# A nanobody against the parechovirus 3C peptidase

A proline in a glutamate-bearing loop marks this site on the peptidase C3 domain of the human parechovirus 2 polyprotein. Every structure and binding outcome here was computed, not measured.

Target sequence: APYDGQLEHIISQMAYITGSTTGHITHCAGYQHDEIILHGHSIKYLEQEEELTLHYKNKVFPIEQPSVTQVTLGGKPMDLAIVKCKLPFRFKKNSKYYTNKIGTESMLIWMTEQGIITKEVQRVHHSGGIKTREGTESTKTISYTVKSCKGMCGGLLISKVEGNFKILGMHIAGNGEMGVAIPFNFLKNDM

Starting nanobody: QVQLVESGGGLVQPGGSLRLSCAASGFDFSKHHMIWVRQAPGKGPEWIAYILHDGSVNRDDSTKGRFTISRDNAKNTLYLQMTSLKPEDTALYYCARPRAFAPGFAYRGPGTQVTVSS

Predicted starting complex, target first:
Amino acid sequence: APYDGQLEHIISQMAYITGSTTGHITHCAGYQHDEIILHGHSIKYLEQEEELTLHYKNKVFPIEQPSVTQVTLGGKPMDLAIVKCKLPFRFKKNSKYYTNKIGTESMLIWMTEQGIITKEVQRVHHSGGIKTREGTESTKTISYTVKSCKGMCGGLLISKVEGNFKILGMHIAGNGEMGVAIPFNFLKNDM
Amino acid sequence: QVQLVESGGGLVQPGGSLRLSCAASGFDFSKHHMIWVRQAPGKGPEWIAYILHDGSVNRDDSTKGRFTISRDNAKNTLYLQMTSLKPEDTALYYCARPRAFAPGFAYRGPGTQVTVSS
């Protein structure tokens, strides 16, 4: 495949959480150390589950007594949450792969039961706030043209910048022709 | 009412082996993930192995290959096989049914003492 090896640094941070009560699945990404990023609106569904299991690199880990921080920018919601929990491994500081630059090629990448799927997206641009009919609210978004596919929520929006794929953000919604992601770049820190 | 009862602990020399058992009752054991936890004096609890309801475990044992968790759903029993025991493995070992957002391990047994000493 034309992307062999080019996406390893993106794929290596991708994970998902399953809930035992309803079978709920939330896709997420390693942020750094013992912290993961997922959509802020997903926290309420995770809180309804008795048991939570993190699935990462085909291994399973219990999530117990996580510390949850809903993310804001300037005091306003961004529909992201940072979840900190005890893990027997540590994520690398994946914020080094975040960008606001829209490169020459952009796509969504997400996990399915059959493996990793990529889909090119068009007309990627920074956009303002959003409030979905489900009540999700974010003060900044990234918008793009894409045909919706099942399971894209929680997938990563990536773009090729100076020859390397970087992460623009995490996909939350689409309406058949348009997609919306929450940007990650404001989460960069000095380490 | 949920009950978990551990057994199989005791005094063992360094390099020795023990097999811990956890008998479960009062709930449908076959529907729940289970965890082994240890607590050494003066230290907080440390989970050491996790097994899903269907028996799935990580292939690369996070306990450095010395401890193996397993379950027998027909007998409502959870096991921990311990090998190559070291003095630093001395602790109270207990099984638990984990809960994500509840304080501590909501359903746990009283534990079984493992002491590794010459």

Numbering is sequential along each chain, not by an antibody scheme. Initially, binder Phe101 lay against that proline, Pro66, in a target pocket completed by Leu46, Glu47, Leu52 and Val68. CDR2 covered the target's Lys59–Pro62 strand.

## The pocket and its acidic rim

Round 1 tried L52I+F101W+F105Y. Binder Leu52 had touched target Val60, Phe101 the pocket, and Phe105 target Glu64. The design ranked about level with the start, which remained the baseline. Its pose was too uncertain for contacts to explain the result.

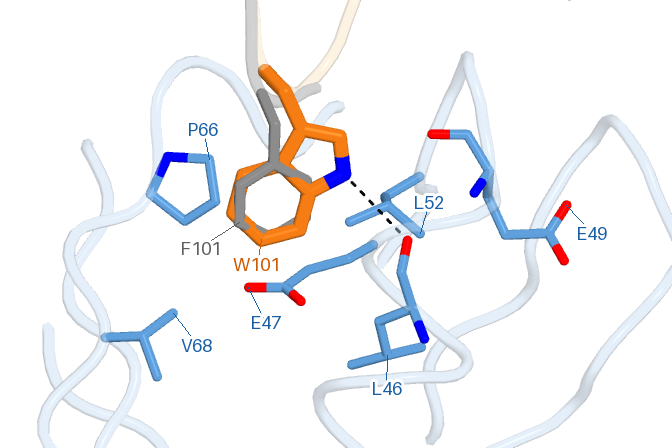
F101W (old side chain gray, new orange) with target Leu46, Glu47, Glu49, Leu52, Pro66 and Val68 (blue). Here and below, any dashes link polar atoms that lie close in one sampled model; a bond that most other predictions lack is treated as absent in the text.

Round 2 combined H32R+R99K+F101W. Binder His32 had hydrogen-bonded to target Glu51, Arg99 had grazed target Glu50, Glu64 and Gln65, and Phe101 had occupied the pocket. Predicted binding was stronger, and this became the baseline. Arg32 formed a salt bridge with target Glu50, against which Lys99 also rested. Trp101 kept the pocket contacts and hydrogen-bonded to the target backbone at Leu46 and Glu49. Both charge pairing and the indole NH, which phenylalanine lacks, may have helped.

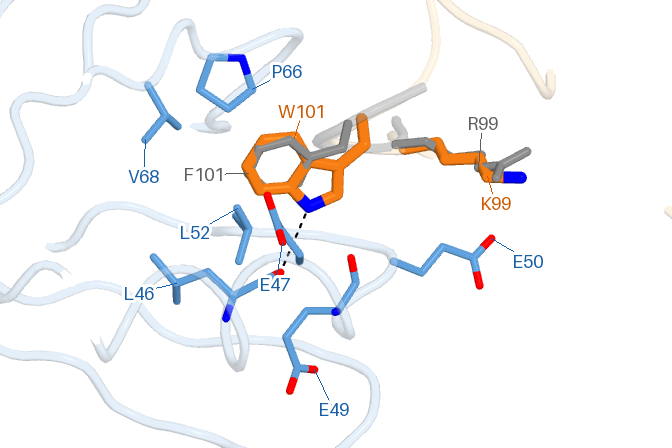
F101W+R99K with target Leu46, Glu47, Glu49, Glu50, Leu52, Pro66 and Val68.

Round 3 made L52V+A100Y. Binder Leu52 had contacted target Val60, while Ala100 had lain against target Glu51 and Leu52, making backbone-to-backbone hydrogen bonds with Glu50 and Gln65. The calculation strongly disfavored the pair. No reliable pose emerged, perhaps because tyrosine could not fit where the backbones ran so close.

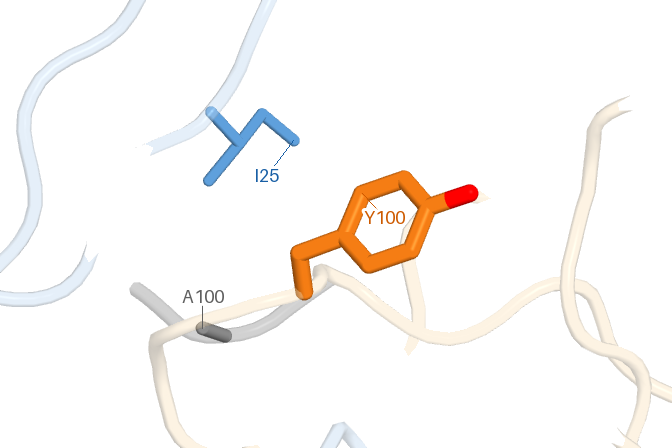
A100Y with target Ile25, the old binder overlaid on the new pose.

## The strand and the neighboring loop

Round 4 introduced S56K+F105Y. Binder Ser56 had lacked a steady partner, and Phe105 had leaned on target Glu64. The ranking hardly moved, so the baseline stood. Lys56 reached target Val60 and Tyr105 hydrogen-bonded to Glu64, but losses, including binder Leu52's contact with Val60, may have offset this.

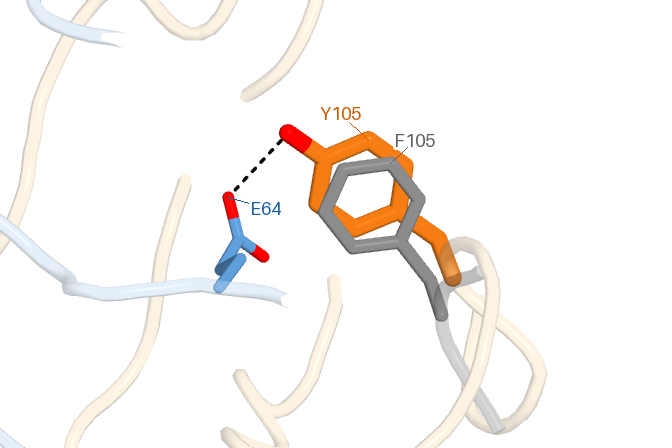
F105Y with target Glu64.

Round 5 tested N58V+P103L. Binder Asn58 had lain along target Lys59 and Val60, hydrogen-bonding to the latter's backbone, while Pro103 had brushed target Gln65. The design ranked far lower and could not be placed reliably. Valine's side chain cannot make that bond, a plausible cause, though losing proline may also have loosened CDR3.

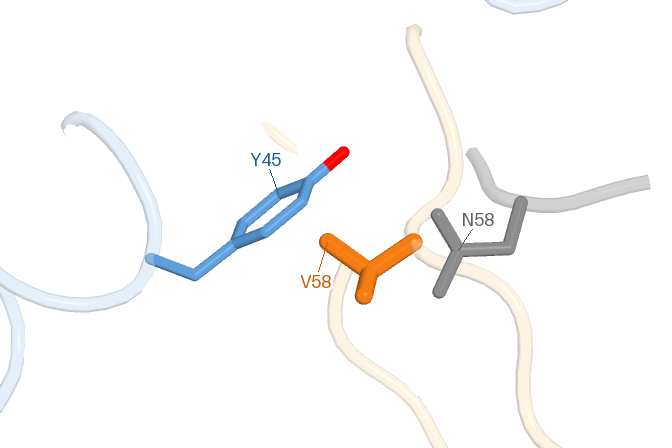
N58V with target Tyr45, the old binder overlaid on the new pose.

## The CDR3 tip and its surroundings

Round 6 paired W101Y+A102N. Binder Trp101 had filled the pocket and bonded to its backbone, while Ala102 had skimmed target Gln65. Predicted binding was much weaker, with no dependable pose. Tyrosine's hydroxyl may have suited the pocket poorly, or asparagine may have disturbed the loop.

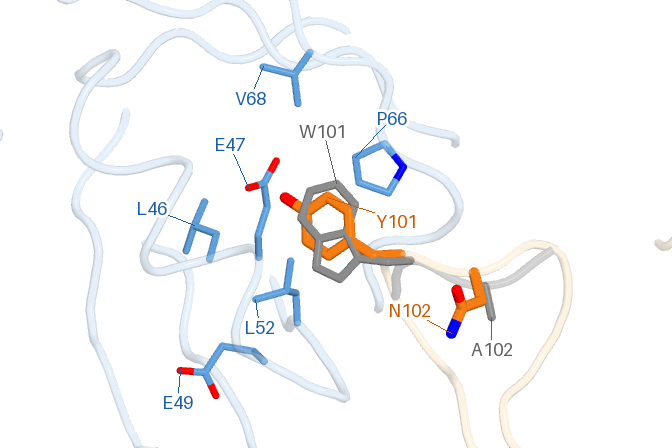
W101Y+A102N with target Leu46, Glu47, Glu49, Leu52, Pro66 and Val68.

Round 7 applied Y50L+N58W+W101S. Binder Tyr50 had hydrogen-bonded to target Thr53 and covered Val60, Phe61 and Pro62; Asn58 had held the strand and Trp101 the pocket. This set was heavily disfavored by the calculation. The pose was unresolved, probably because both contact patches were disrupted together.

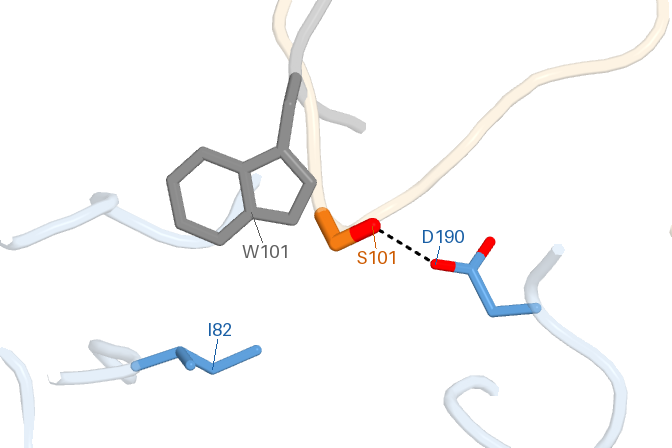
W101S with target Ile82 and Asp190, the old binder overlaid on the new pose.

In round 8, W101R+P103A replaced the binder's pocket tryptophan and the proline near target Gln65. The result ranked far below the baseline, without a trustworthy pose. Charged arginine may have matched the pocket's aliphatic walls badly, although the proline change could have contributed.

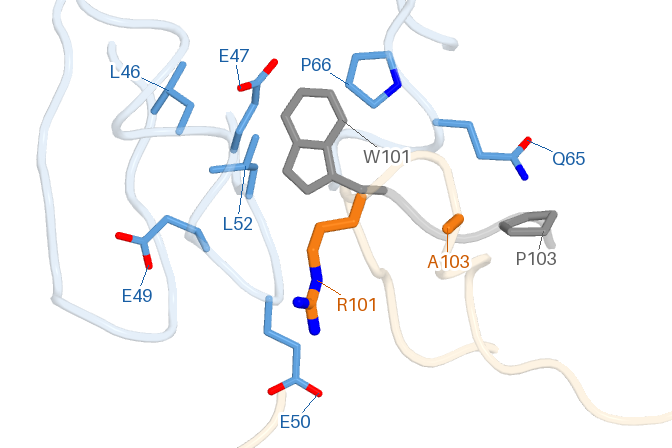
W101R+P103A with target Leu46, Glu47, Glu49, Glu50, Leu52, Gln65 and Pro66.

Round 9 used W101F+F105Y, changing the binder's rings in the pocket and beside target Glu64. Predicted binding was essentially unchanged, and neither change was kept. Phe101 lacked tryptophan's hydrogen bonds and its contacts with target Leu46 and Val68. Tyr105 bonded to Glu64, possibly compensating.

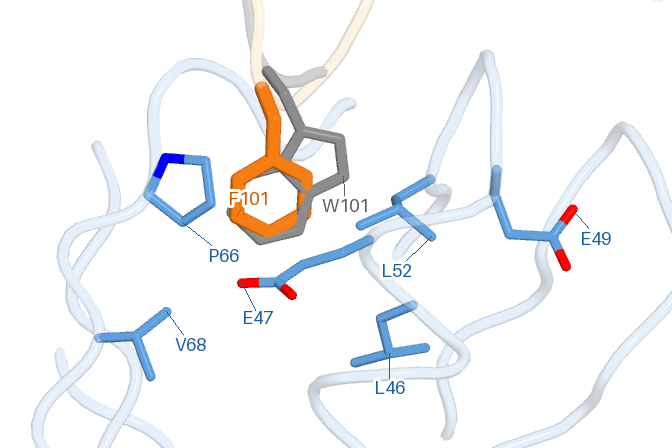
W101F with target Leu46, Glu47, Glu49, Leu52, Pro66 and Val68.

## CDR2 and the flanks of CDR3

Round 10 brought Y50M+L52M+F105H. Binder Tyr50 had engaged target Thr53 and the strand, Leu52 target Val60, and Phe105 target Glu64. The ranking fell sharply. No pose was convincing; flexible methionine may have been a poor substitute for Tyr50's flat ring, but that change was not isolated.

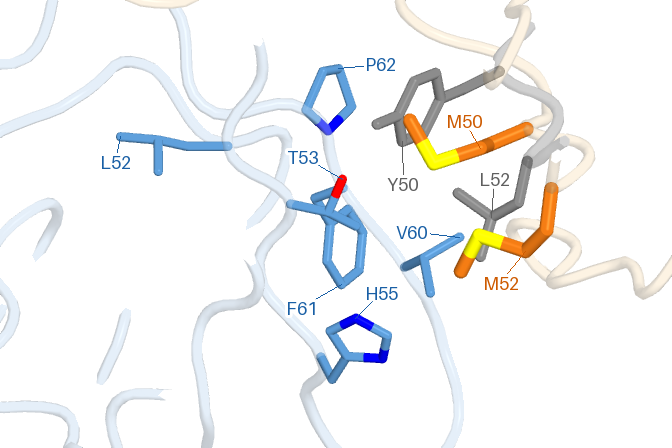
Y50M+L52M with target Leu52, Thr53, His55, Val60, Phe61 and Pro62.

Round 11 made P98K alone, at a binder proline in faint contact with target Glu50, Glu51 and Glu64. It ranked lower. Lys98 formed a salt bridge with Glu64, yet binder His33 lost its backbone hydrogen bond to target Glu51, Trp47 left target Pro88, and Tyr50 left target Val60. These shifts apparently outweighed the gains.

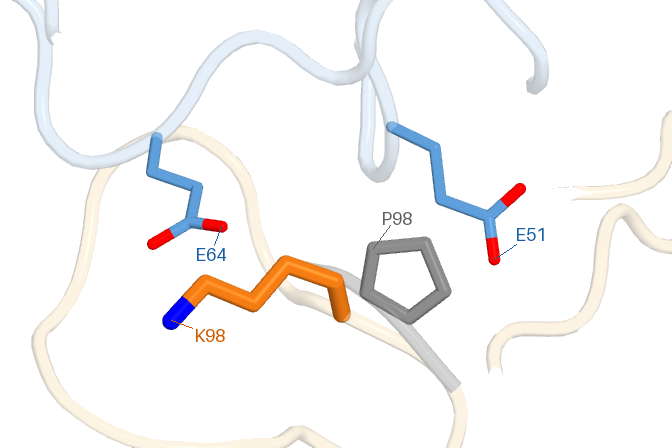
P98K with target Glu51 and Glu64.

Round 12 tried L52I+D54N+F105Y. Binder Leu52 and Phe105 had touched target Val60 and Glu64 respectively, and Asp54 had no lasting contact. Predicted binding weakened greatly. The uncertain pose offered no contacts to explain why.

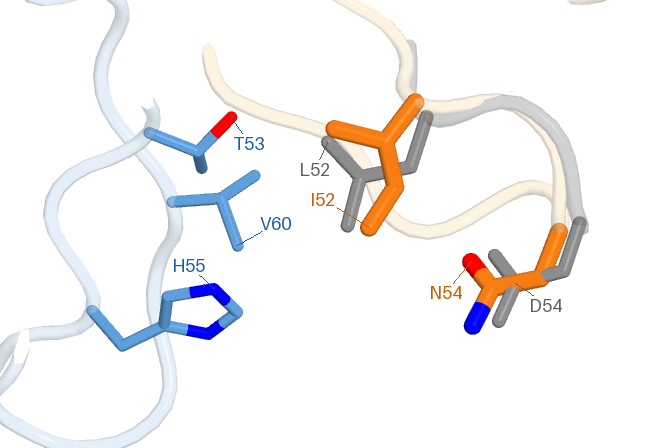
L52I+D54N with target Thr53, His55 and Val60.

Round 13 combined Y50F+W101I+F105H, at binder residues that had met target Thr53 and the strand, the pocket, and Glu64 respectively. The calculation disfavored it. Phe50 and Ile101 kept most of the packing but none of the hydrogen bonds, and His105 found no steady partner. Nonpolar contact alone may have been insufficient, and binder Arg97 also lost its salt bridge to target Glu50.

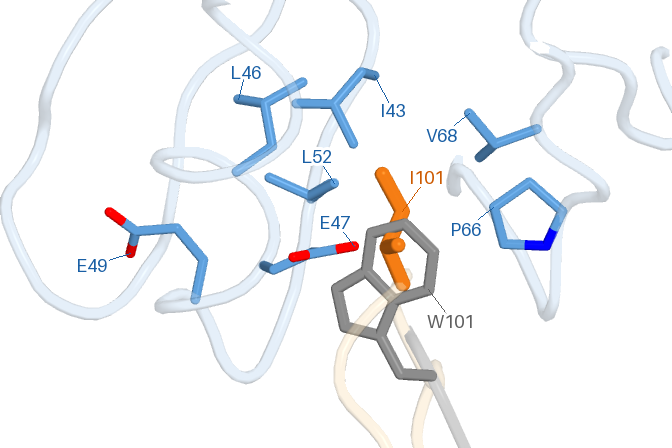
W101I with target Ile43, Leu46, Glu47, Glu49, Leu52, Pro66 and Val68.

Round 14 tested V57A+F105Y. Binder Val57 had made no consistent contact, and Phe105 had rested on target Glu64. The design ranked far higher and replaced the round 2 baseline. Tyr105 hydrogen-bonded to Glu64, Ala57 grazed target Val60, and binder Leu52 reached target Thr53. The same tyrosine bond had accompanied level results in rounds 4 and 9, so it hardly explains a gain this large. The smaller alanine may have let CDR2 settle differently.

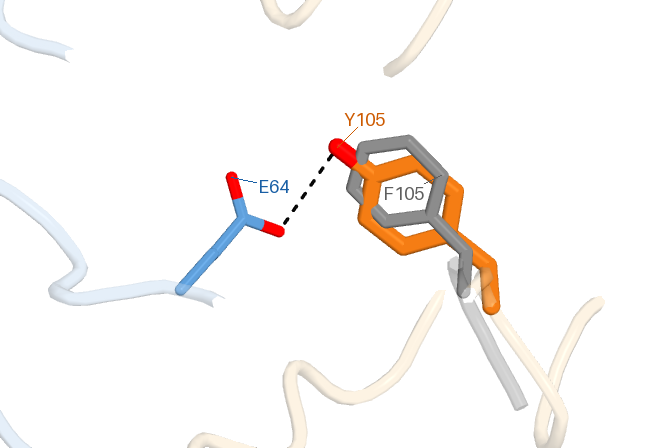
F105Y with target Glu64.

## Around target Glu51

Round 15 introduced H33N+L52I. Binder His33 had lain against target Glu51, and binder Leu52 against target Thr53 and Val60. The calculation had no clear preference, so the baseline stayed. Asn33 hydrogen-bonded to Glu51 and Thr53, and Ile52 kept leucine's contacts. Losses elsewhere, including binder Arg32's salt bridge, may have balanced the gains.

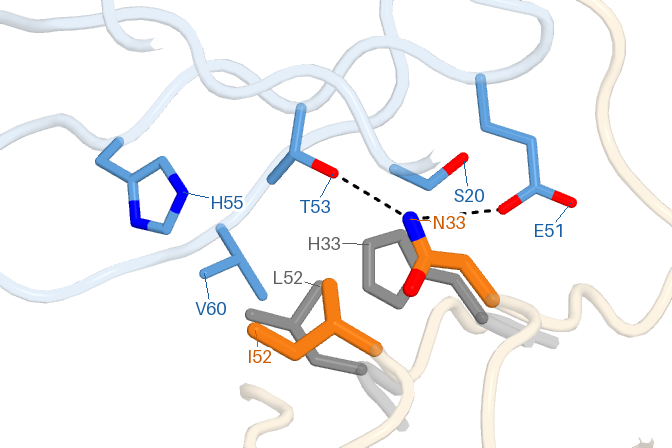
H33N+L52I with target Ser20, Glu51, Thr53, His55 and Val60.

Round 16 applied P98K to this baseline, where binder Pro98 had rested against target Glu51. Predicted binding was stronger, and the change was kept. Lys98 lay against target Glu64 without a salt bridge, binder Trp47 hydrogen-bonded to that glutamate, and binder Ile35 reached target Pro62. The contrast with round 11 suggests that V57A+F105Y altered how the interface accommodated lysine.

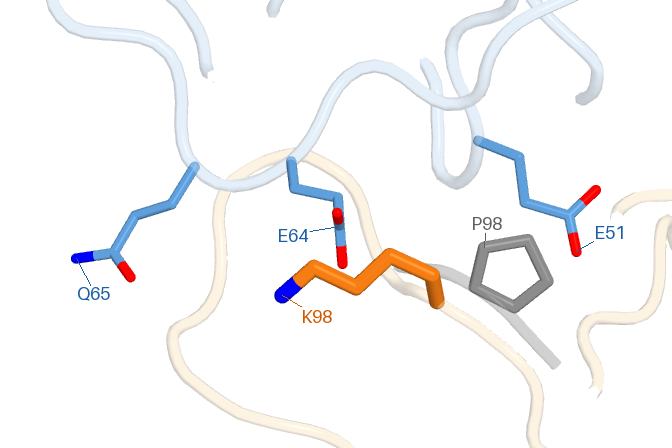
P98K with target Glu51, Glu64 and Gln65.

## The whole interface

The best design carried H32R+V57A+P98K+R99K+F101W+F105Y. It ranked far above the start, with a confidently predicted interface.

Final sequence: QVQLVESGGGLVQPGGSLRLSCAASGFDFSKRHMIWVRQAPGKGPEWIAYILHDGSANRDDSTKGRFTISRDNAKNTLYLQMTSLKPEDTALYYCARKKAWAPGYAYRGPGTQVTVSS

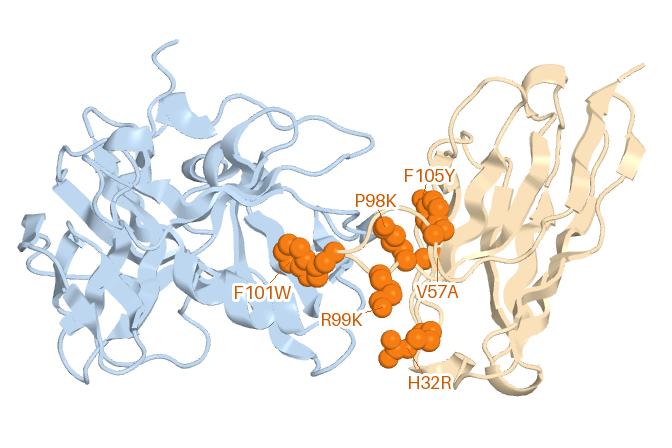
The final complex, target pale blue and binder pale orange, with side chains that differ from the start as orange spheres.

The predictions favored a largely nonpolar aromatic at binder position 101: tryptophan added hydrogen bonding to the pocket's backbone, though phenylalanine held level alongside Tyr105. Small Ala100 sat where the backbones paired, while binder Trp47, Tyr50, Leu52 and Asn58 covered the target strand. Basic binder residues at 32, 97 and 99 met target Glu50, and Tyr105 offered a hydroxyl to target Glu64. Binder Ala57 was favored together with Tyr105, and Lys98 only once both were present.

The calculations argued against combinations that put bulk at binder position 100, removed Tyr50 or Asn58, or placed tyrosine, serine, arginine or isoleucine at 101. Sets replacing binder Pro103 or Asp54 also fared badly, although none of these changes was tested alone.